Nanobody mutations at a helical site on a bacterial nucleotidyl transferase domain

The site on this bacterial polymerase nucleotidyl transferase domain-containing protein poses a problem of mixed chemistry. Its helices expose leucines and valines close to acidic, basic and amide side chains, so a binder has to cover nonpolar surface without stranding the polar groups beside it.

Target sequence: MTIRSLSQSKKFKNLLKVYRVKRLALFGSYAAGKPEKRSDVDFLVEFEPEADLLDQVGLQQDLERFLKKKVDVVTPNSLSKYFRDDVLRKAVYL

Starting nanobody (VHH): QVQLVESGGGLVQAGGSLRLSCAASGFTSSRVVIGWYRQAPGKEREFVAAIVIGTGATYYADSVKGRFTISRDNAKNTVYLQMNSLKPEDTAVYYCAVKIANIATGEPSKLYWGQGTQVTVSS

Computed backbone of the complex, before any changes:
């Protein structure tokens, strides 16, 4: 299963529901199609309003468990203003 | 049956240290994240730190990085928040919270709160 085909997995869909994810995108090397073997998988995540930071923590840990790769989960508001627009433009939504 | 009991709050002078404890029970899942939040008078409850019980991974708010350390003792089902270099701005009621998830069902994760412990830092 490729990272970009995750949206077809029932387990992945459940994981998103559990942690109140509204939508999720790749950014960084995986979005560019140029990951190295040890690259982190960078996810840009928009949460439902009811979510809290423990949902973000739990999501990151369960994504790492599911993908067997190191995962970074960030929100749009946590991005540096200097890079935010570029990251959002290049994001690959799943 | 989820139970969260905080302890260790009190009055301390600026620059001092305090250790909070959270005894957490009533769940069997390894998909457990335990965190600390705090609420100062007139402010919203804010995130402080979290630890993933299964992996020991830790997360901190920027305002406490380098001063606070979250840790666990799985044998005692207890999570600790070591607070060093305390500032008056750290004055708040500190709440232990646990987030419990069941991925198989897809049901939204459940958040449980303790009753809180007061930390007061005098200048």
């Amino acid at each position: 299963m490729t990272i970009r085909s995750l949206s077809q997995s029932k387990k992945f869909k459940n994981l998103l529901k559990v942690y109140r994810v509204k939508r999720l995108a790749l950014f960084g090397s995986y979005a560019a199609g140029k990951p190295e073997k040890r690259s982190d998988v960078d996810f840009l995540v928009e949460f439902e309003p009811e979510a809290d930071l423990l949902d973000q923590v739990g999501l990151q840990q369960d994504l790492e468990r599911f993908l067997k790769k190191k995962v970074d989960v960030v929100t749009p508001n946590s991005l540096s203003k200097y890079f935010r627009d570029d990251v959002l433009r290049k994001a690959v939504y799943l | 049956q989820v139970q969260l009991v905080e302890s260790g709050g009190g009055l301390v002078q600026a620059g001092g240290s305090l250790r909070l404890s959270c005894a957490a029970s009533g769940f069997t899942s390894s998909r457990v994240v335990i965190g600390w939040y705090r609420q100062a008078p007139g402010k919203e409850r804010e995130f402080v730190a979290a630890i993933v019980i299964g992996t020991g991974a830790t997360y901190y708010a920027d305002s406490v990085k380098g001063r606070f350390t979250i840790s666990r003792d799985n044998a005692k089902n207890t999570v600790y928040l070591q607070m060093n270099s305390l500032k008056p701005e750290d004055t708040a009621v500190y709440y232990c919270a646990v987030k419990i998830a069941n991925i198989a069902t897809g049901e939204p994760s459940k958040l449980y709160w303790g009753q809180g412990t007061q930390v007061t830092v005098s200048s």

All structures and effects on binding here are a prediction model's informed guesses, and none has been measured. Numbering runs sequentially along each chain and follows no antibody scheme. Mutations are always in the nanobody, and each round is made from and compared with the reference, the best design so far, which at first is the starting nanobody.

In the first round, Ala57Asn + Asn102Leu leaves predicted binding about the same. In CDR2, Asn57 forms a hydrogen bond to target Gln61, which alanine only brushed. In CDR3, Leu102 stays as marginal to target Val18 as asparagine was. An exposed hydrogen bond may gain little over bonding to water, and the pair is not kept.

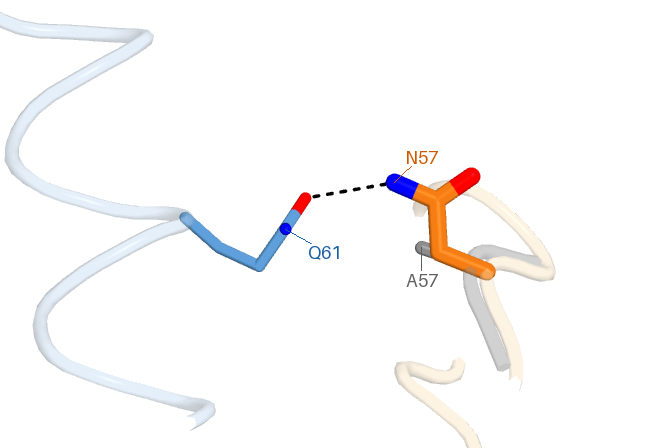
Ala57Asn beside target Gln61, with the old side chain in gray, the new one in orange and the target's residues in blue. Dashes in these pictures mark polar contacts in a single prediction; the text goes by what most predictions agree on, which may be fewer bonds.

Gly35Arg + Gly106Arg is strongly disfavored by the calculation. Gly35 in CDR1 lies just within reach of target Leu54, and Gly106 in CDR3 skims target Asn14, Lys17 and Val18. With both arginines, the model cannot place the nanobody reliably. Bulk and positive charge near a leucine or a lysine could each be responsible.

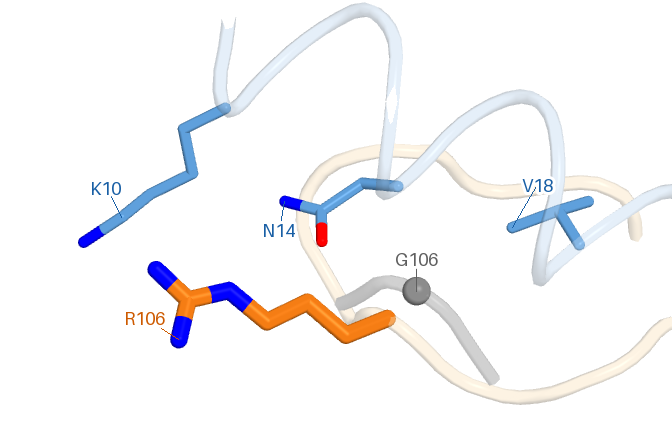
Gly106Arg with target Lys10, Asn14 and Val18.

Pro108Gly, in CDR3, is expected to be a weaker binder. Proline grazes target Lys17, Val18 and Arg20, whereas glycine grazes only Val18. Some contacts form elsewhere, but Ser109 loses its main-chain hydrogen bond with target Val18, and Thr55 its bond to target Gln61. The rigid proline probably helps hold the loop in shape.

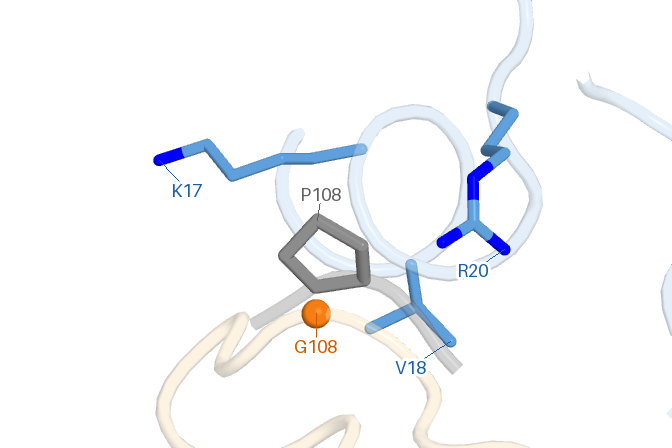
Pro108Gly with target Lys17, Val18 and Arg20.

Next door, Ser109Arg is expected to be a much weaker binder. Serine ties CDR3 down through main-chain and side-chain hydrogen bonds involving target Val18, Arg20 and Asp55. The mutant has no dependable modelled arrangement. A long side chain presumably cannot fit this close network, and this one also brings positive charge toward target Arg20.

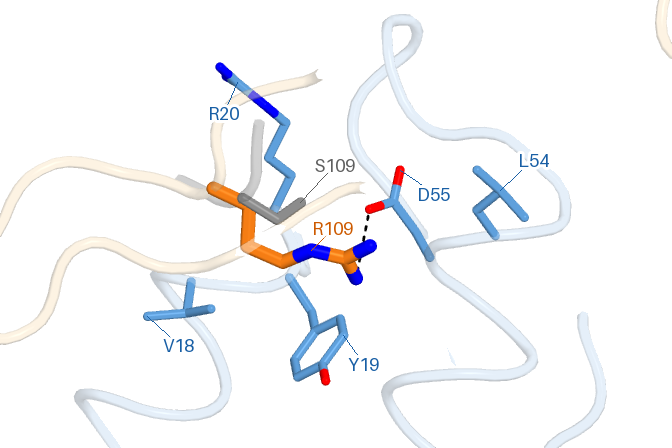
Ser109Arg with target Val18, Tyr19, Arg20, Leu54 and Asp55.

The calculation is indifferent to Ala101Val, also in CDR3. Alanine rests against target Tyr19, and valine reaches target Val18 as well. However, Ile103 gives up its own contact with that valine, and Ser109 loses a hydrogen bond to target Arg20. Contacts seem to be redistributed without net gain, and the reference stays.

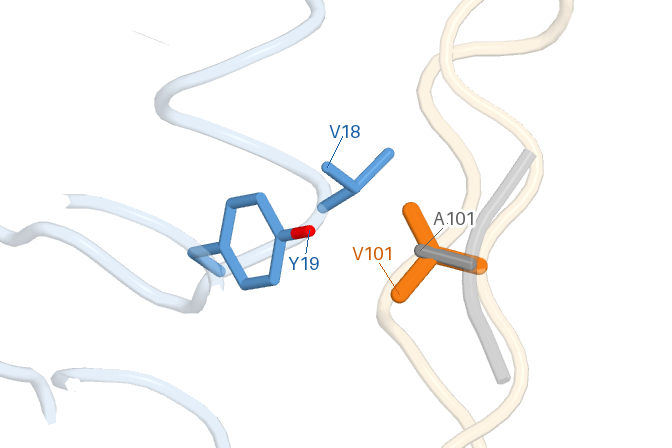
Ala101Val with target Val18 and Tyr19.

Ala104Val likewise makes no real predicted difference. This CDR3 residue bonds to target Asn14 through its backbone, which valine does as readily as alanine. The extra methyl groups find no new partner.

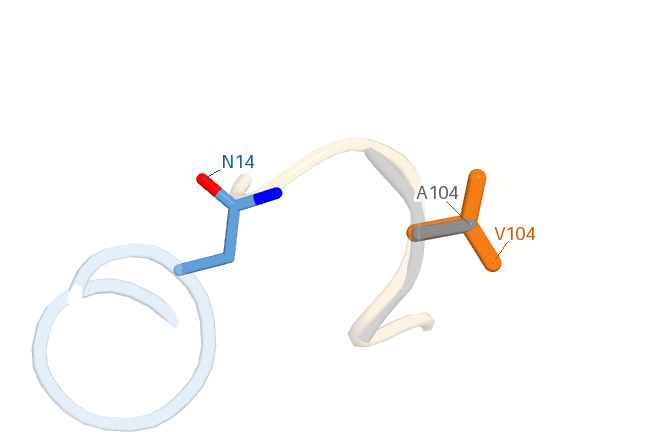
Ala104Val beside target Asn14.

With Leu111Ile, late in CDR3, expected binding is essentially unchanged. Both isomers only skirt target Asp52 and Leu54, so the position of the branch probably matters little. Val33 loses contact with target Leu54 at no evident cost.

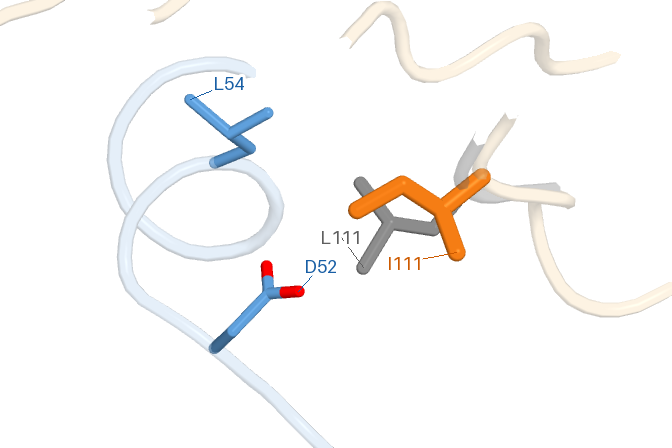
Leu111Ile with target Asp52 and Leu54.

The CDR3 pair Ala97Tyr + Ser109Met is disfavored by the calculation. Tyr97 leans on target Leu54, which alanine hardly reached. Met109 keeps the backbone bonds to target Val18 and Arg20 and touches target Tyr19 and Asp55, but the hydrogen bonds of the serine hydroxyl are gone. That loss is a plausible cause, although the tyrosine may contribute.

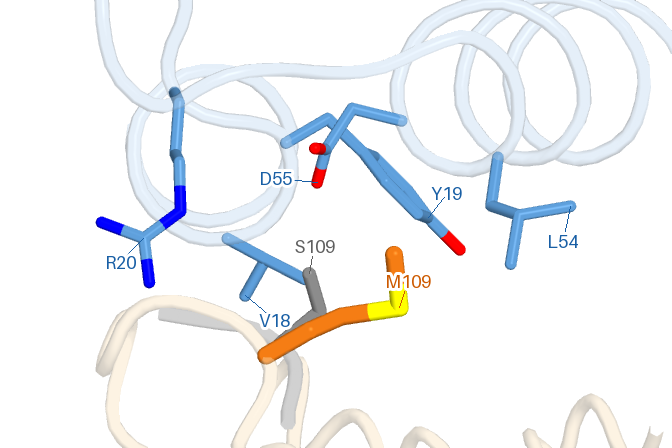
Ser109Met with target Val18, Tyr19, Arg20, Leu54 and Asp55.

A weaker binder is expected from Thr105Ile in CDR3. Either residue makes only glancing contact with target Asn14, so the direct contacts do not explain the result. Elsewhere, Ala101 and Ile103 lose touch with target Tyr19 and Val18, respectively, and Thr55 loses its bond to target Gln61, hinting at a shift in how the loops sit.

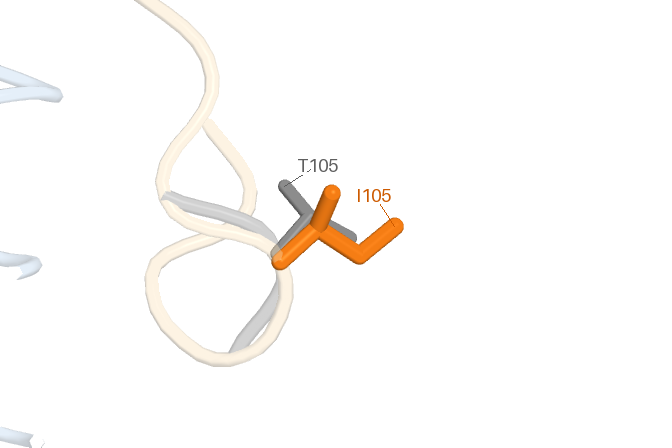
Thr105Ile, with no target residue close enough to be drawn.

Arg31Asn, in CDR1, is neither favored nor disfavored. Arginine forms a salt bridge with target Asp62 but lies near the like charges of target Lys11 and Arg65. Asparagine drops both the attraction and the repulsion and simply rests against Arg65. The two effects may roughly cancel, and arginine stays.

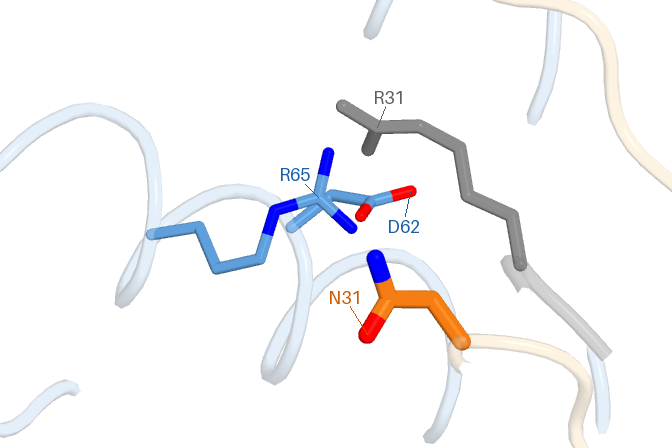
Arg31Asn with target Asp62 and Arg65.

The calculation heavily disfavors Ala50Arg in CDR2. Alanine sits at the fringe of target Leu54, and with arginine there the model finds no trustworthy complex. A large charged group is probably hard to bury against this nonpolar patch.

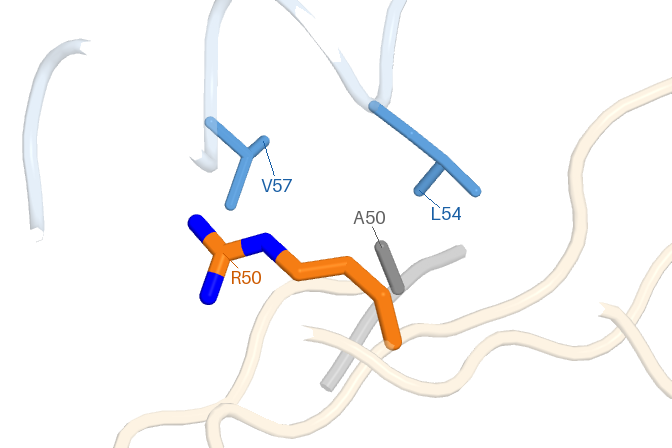
Ala50Arg with target Leu54 and Val57.

Val33Ile + Ala101Val is expected to be a stronger binder. In CDR1, Ile33 keeps valine's contact with target Leu54 and gives up the one with target Val57. Val101 again spans target Val18 and Tyr19, and Pro108 settles against target Arg20. Since Ala101Val alone was neutral, the gain likely needs Ile33, by itself or in combination, perhaps through a closer fit to Leu54. Both mutations enter the reference.

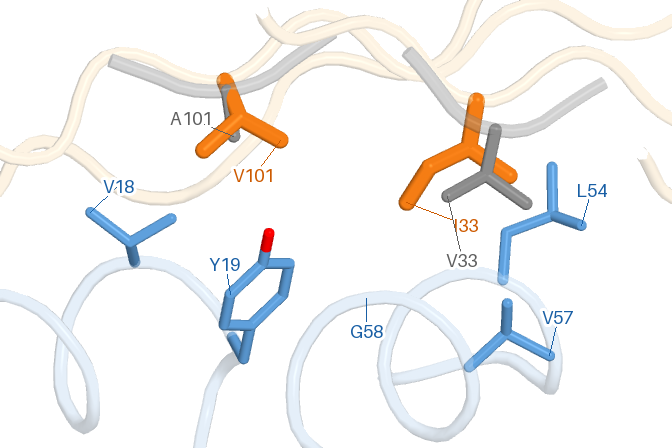
Val33Ile + Ala101Val with target Val18, Tyr19, Leu54, Val57 and Gly58.

Against this new reference, Val52Thr + Gly106Ser is disfavored by the calculation. Thr52 in CDR2 adds a hydrogen bond to valine's contact with target Gln61, and Ser106 meets target Asn14 and Lys17 more fully than glycine did. Yet Tyr59 loses its bond to target Gln61, and Ala104 its backbone bond to target Asn14. The new contacts may displace more useful ones, though neither mutation can be singled out.

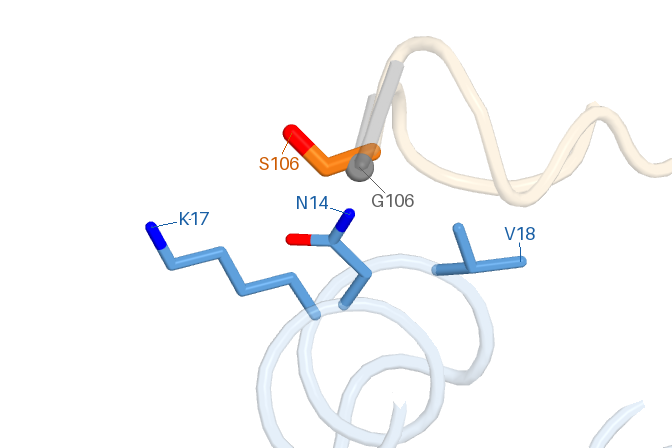
Gly106Ser with target Asn14, Lys17 and Val18.

Val52Gln + Ile103Phe is expected to be a far weaker binder. Gln52 lies against target Gln61 as valine did. Phe103 retains isoleucine's contacts with target Asn14, Leu15 and Asp62 and adds target Val18 and Tyr19. As in the previous round, the hydrogen bonds from Tyr59 and Ala104 disappear. Either larger side chain could be pushing its neighbors out of position.

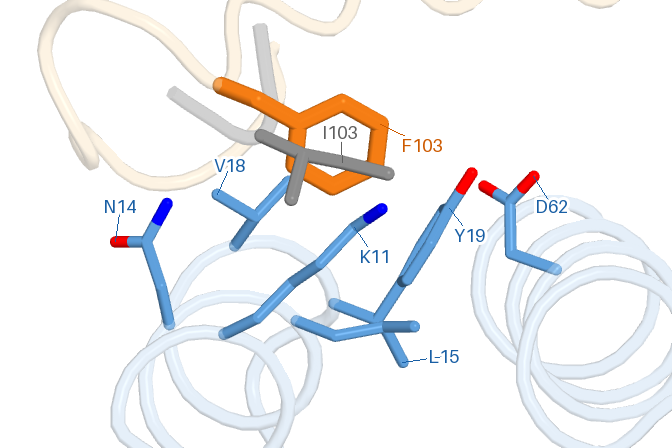
Ile103Phe with target Lys11, Asn14, Leu15, Val18, Tyr19 and Asp62.

Lys99Arg + Ile103Trp, both in CDR3, is sharply disfavored. Despite the nearby positive charge of target Arg20, Lys99 forms salt bridges to target Asp52 and Asp55 while lying along target Leu54. Ile103 fits against target Leu15 and Asp62. The double mutant yields no credible placement. Arginine preserves the charge, so size or shape at one or both positions is the likelier trouble.

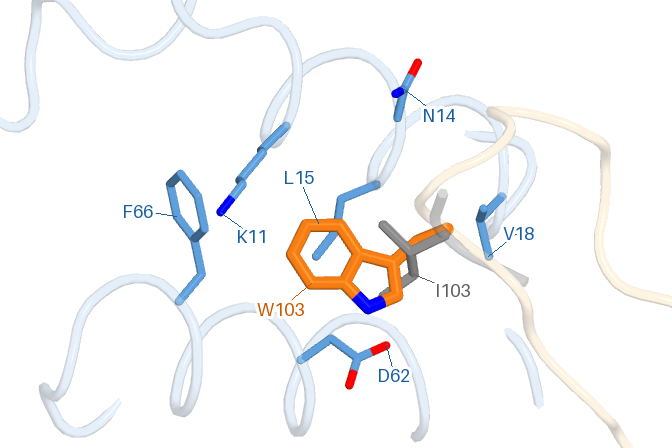
Ile103Trp with target Lys11, Asn14, Leu15, Val18, Asp62 and Phe66.

Gly54Phe, in CDR2, is favored by the calculation. Glycine has no lasting contact with the target, whereas the ring lies against target Asp62 and Arg65. The adjacent Thr55 gains contact with target Gln61 and Arg65, and Ile103 with target Asn14. An aromatic face can stack on arginine, and here it appears to extend the interface into free space. Phe54 joins the reference.

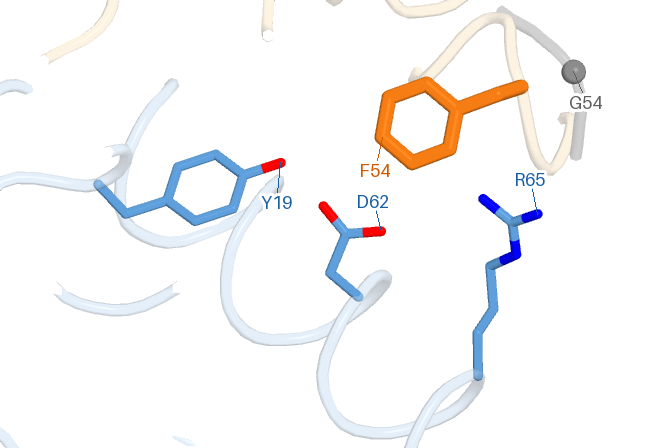
Gly54Phe with target Tyr19, Asp62 and Arg65.

Ala97Ser, at the base of CDR3, is expected to bind about as well as the reference. Both small side chains scarcely reach target Leu54, and the hydroxyl gains no partner on the target. Alanine is retained.

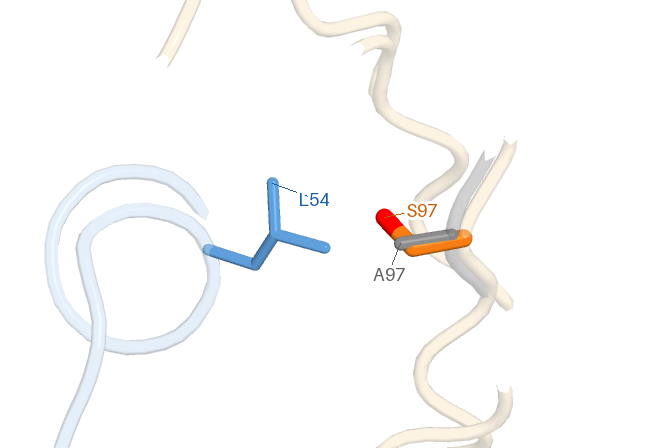
Ala97Ser beside target Leu54.

Tyr59Gly, in CDR2, gives what is expected to be a weaker binder. Tyrosine covers target Val57 and Gln61 and hydrogen bonds to the latter. Glycine makes no sustained contact, and Thr55 also parts from target Arg65. The ring and its hydroxyl seem to support this side of the interface, so tyrosine stays.

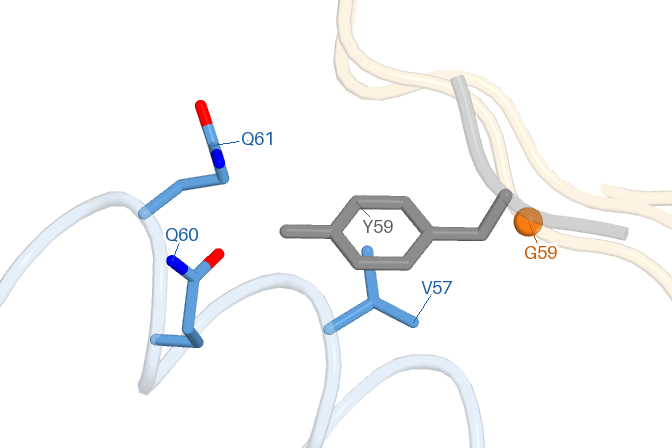
Tyr59Gly with target Val57, Gln60 and Gln61.

The best design overall carries Val33Ile + Gly54Phe + Ala101Val. It is expected to be a much stronger binder than the starting nanobody, and its interface is modelled with confidence.

Final nanobody: QVQLVESGGGLVQAGGSLRLSCAASGFTSSRVIIGWYRQAPGKEREFVAAIVIFTGATYYADSVKGRFTISRDNAKNTVYLQMNSLKPEDTAVYYCAVKIVNIATGEPSKLYWGQGTQVTVSS

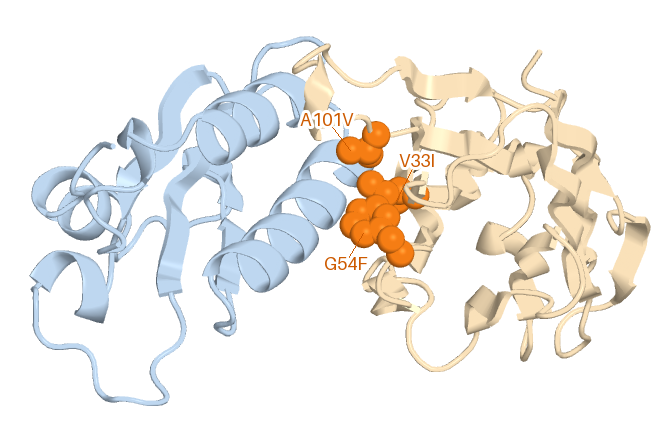
The whole final complex, with the target in pale blue, the nanobody in pale orange and the side chains that differ from the start as orange spheres.

For this target, the predictions favor a nonpolar center with closely fitted polar contacts around it. Nanobody Ile33 and framework Tyr37 and Phe47 cover target Leu53 and Leu54, while Lys99 supplies a positive charge for target Asp52 and Asp55. Along the target helix bearing Asn14, Leu15, Val18 and Tyr19, the favored design has aliphatic Val101 and Ile103, with backbone hydrogen bonds from positions 103 and 104. Position 109 suits a small hydrogen-bonding serine, preceded by a rigid Pro108 and with Thr105 left in place. In CDR2, the calculation prefers aromatics at 54 and 59, facing target Asp62 and Arg65 and target Val57 and Gln61 respectively, with Val52 and Thr55 also meeting Gln61.

The predictions argue against arginine at nanobody positions 50 and 109 and against glycine at 59 and 108. Arginine at 35, 99 or 106, aromatics at 97 or 103, polar replacements at 52, serine at 106 and methionine at 109 also warrant caution, though each appears only within a disfavored pair. The substitutions tried singly at 31, 97, 104 and 111 are close to neutral. Added bulk is favored where it seems to meet uncovered target surface while leaving the neighboring hydrogen bonds intact.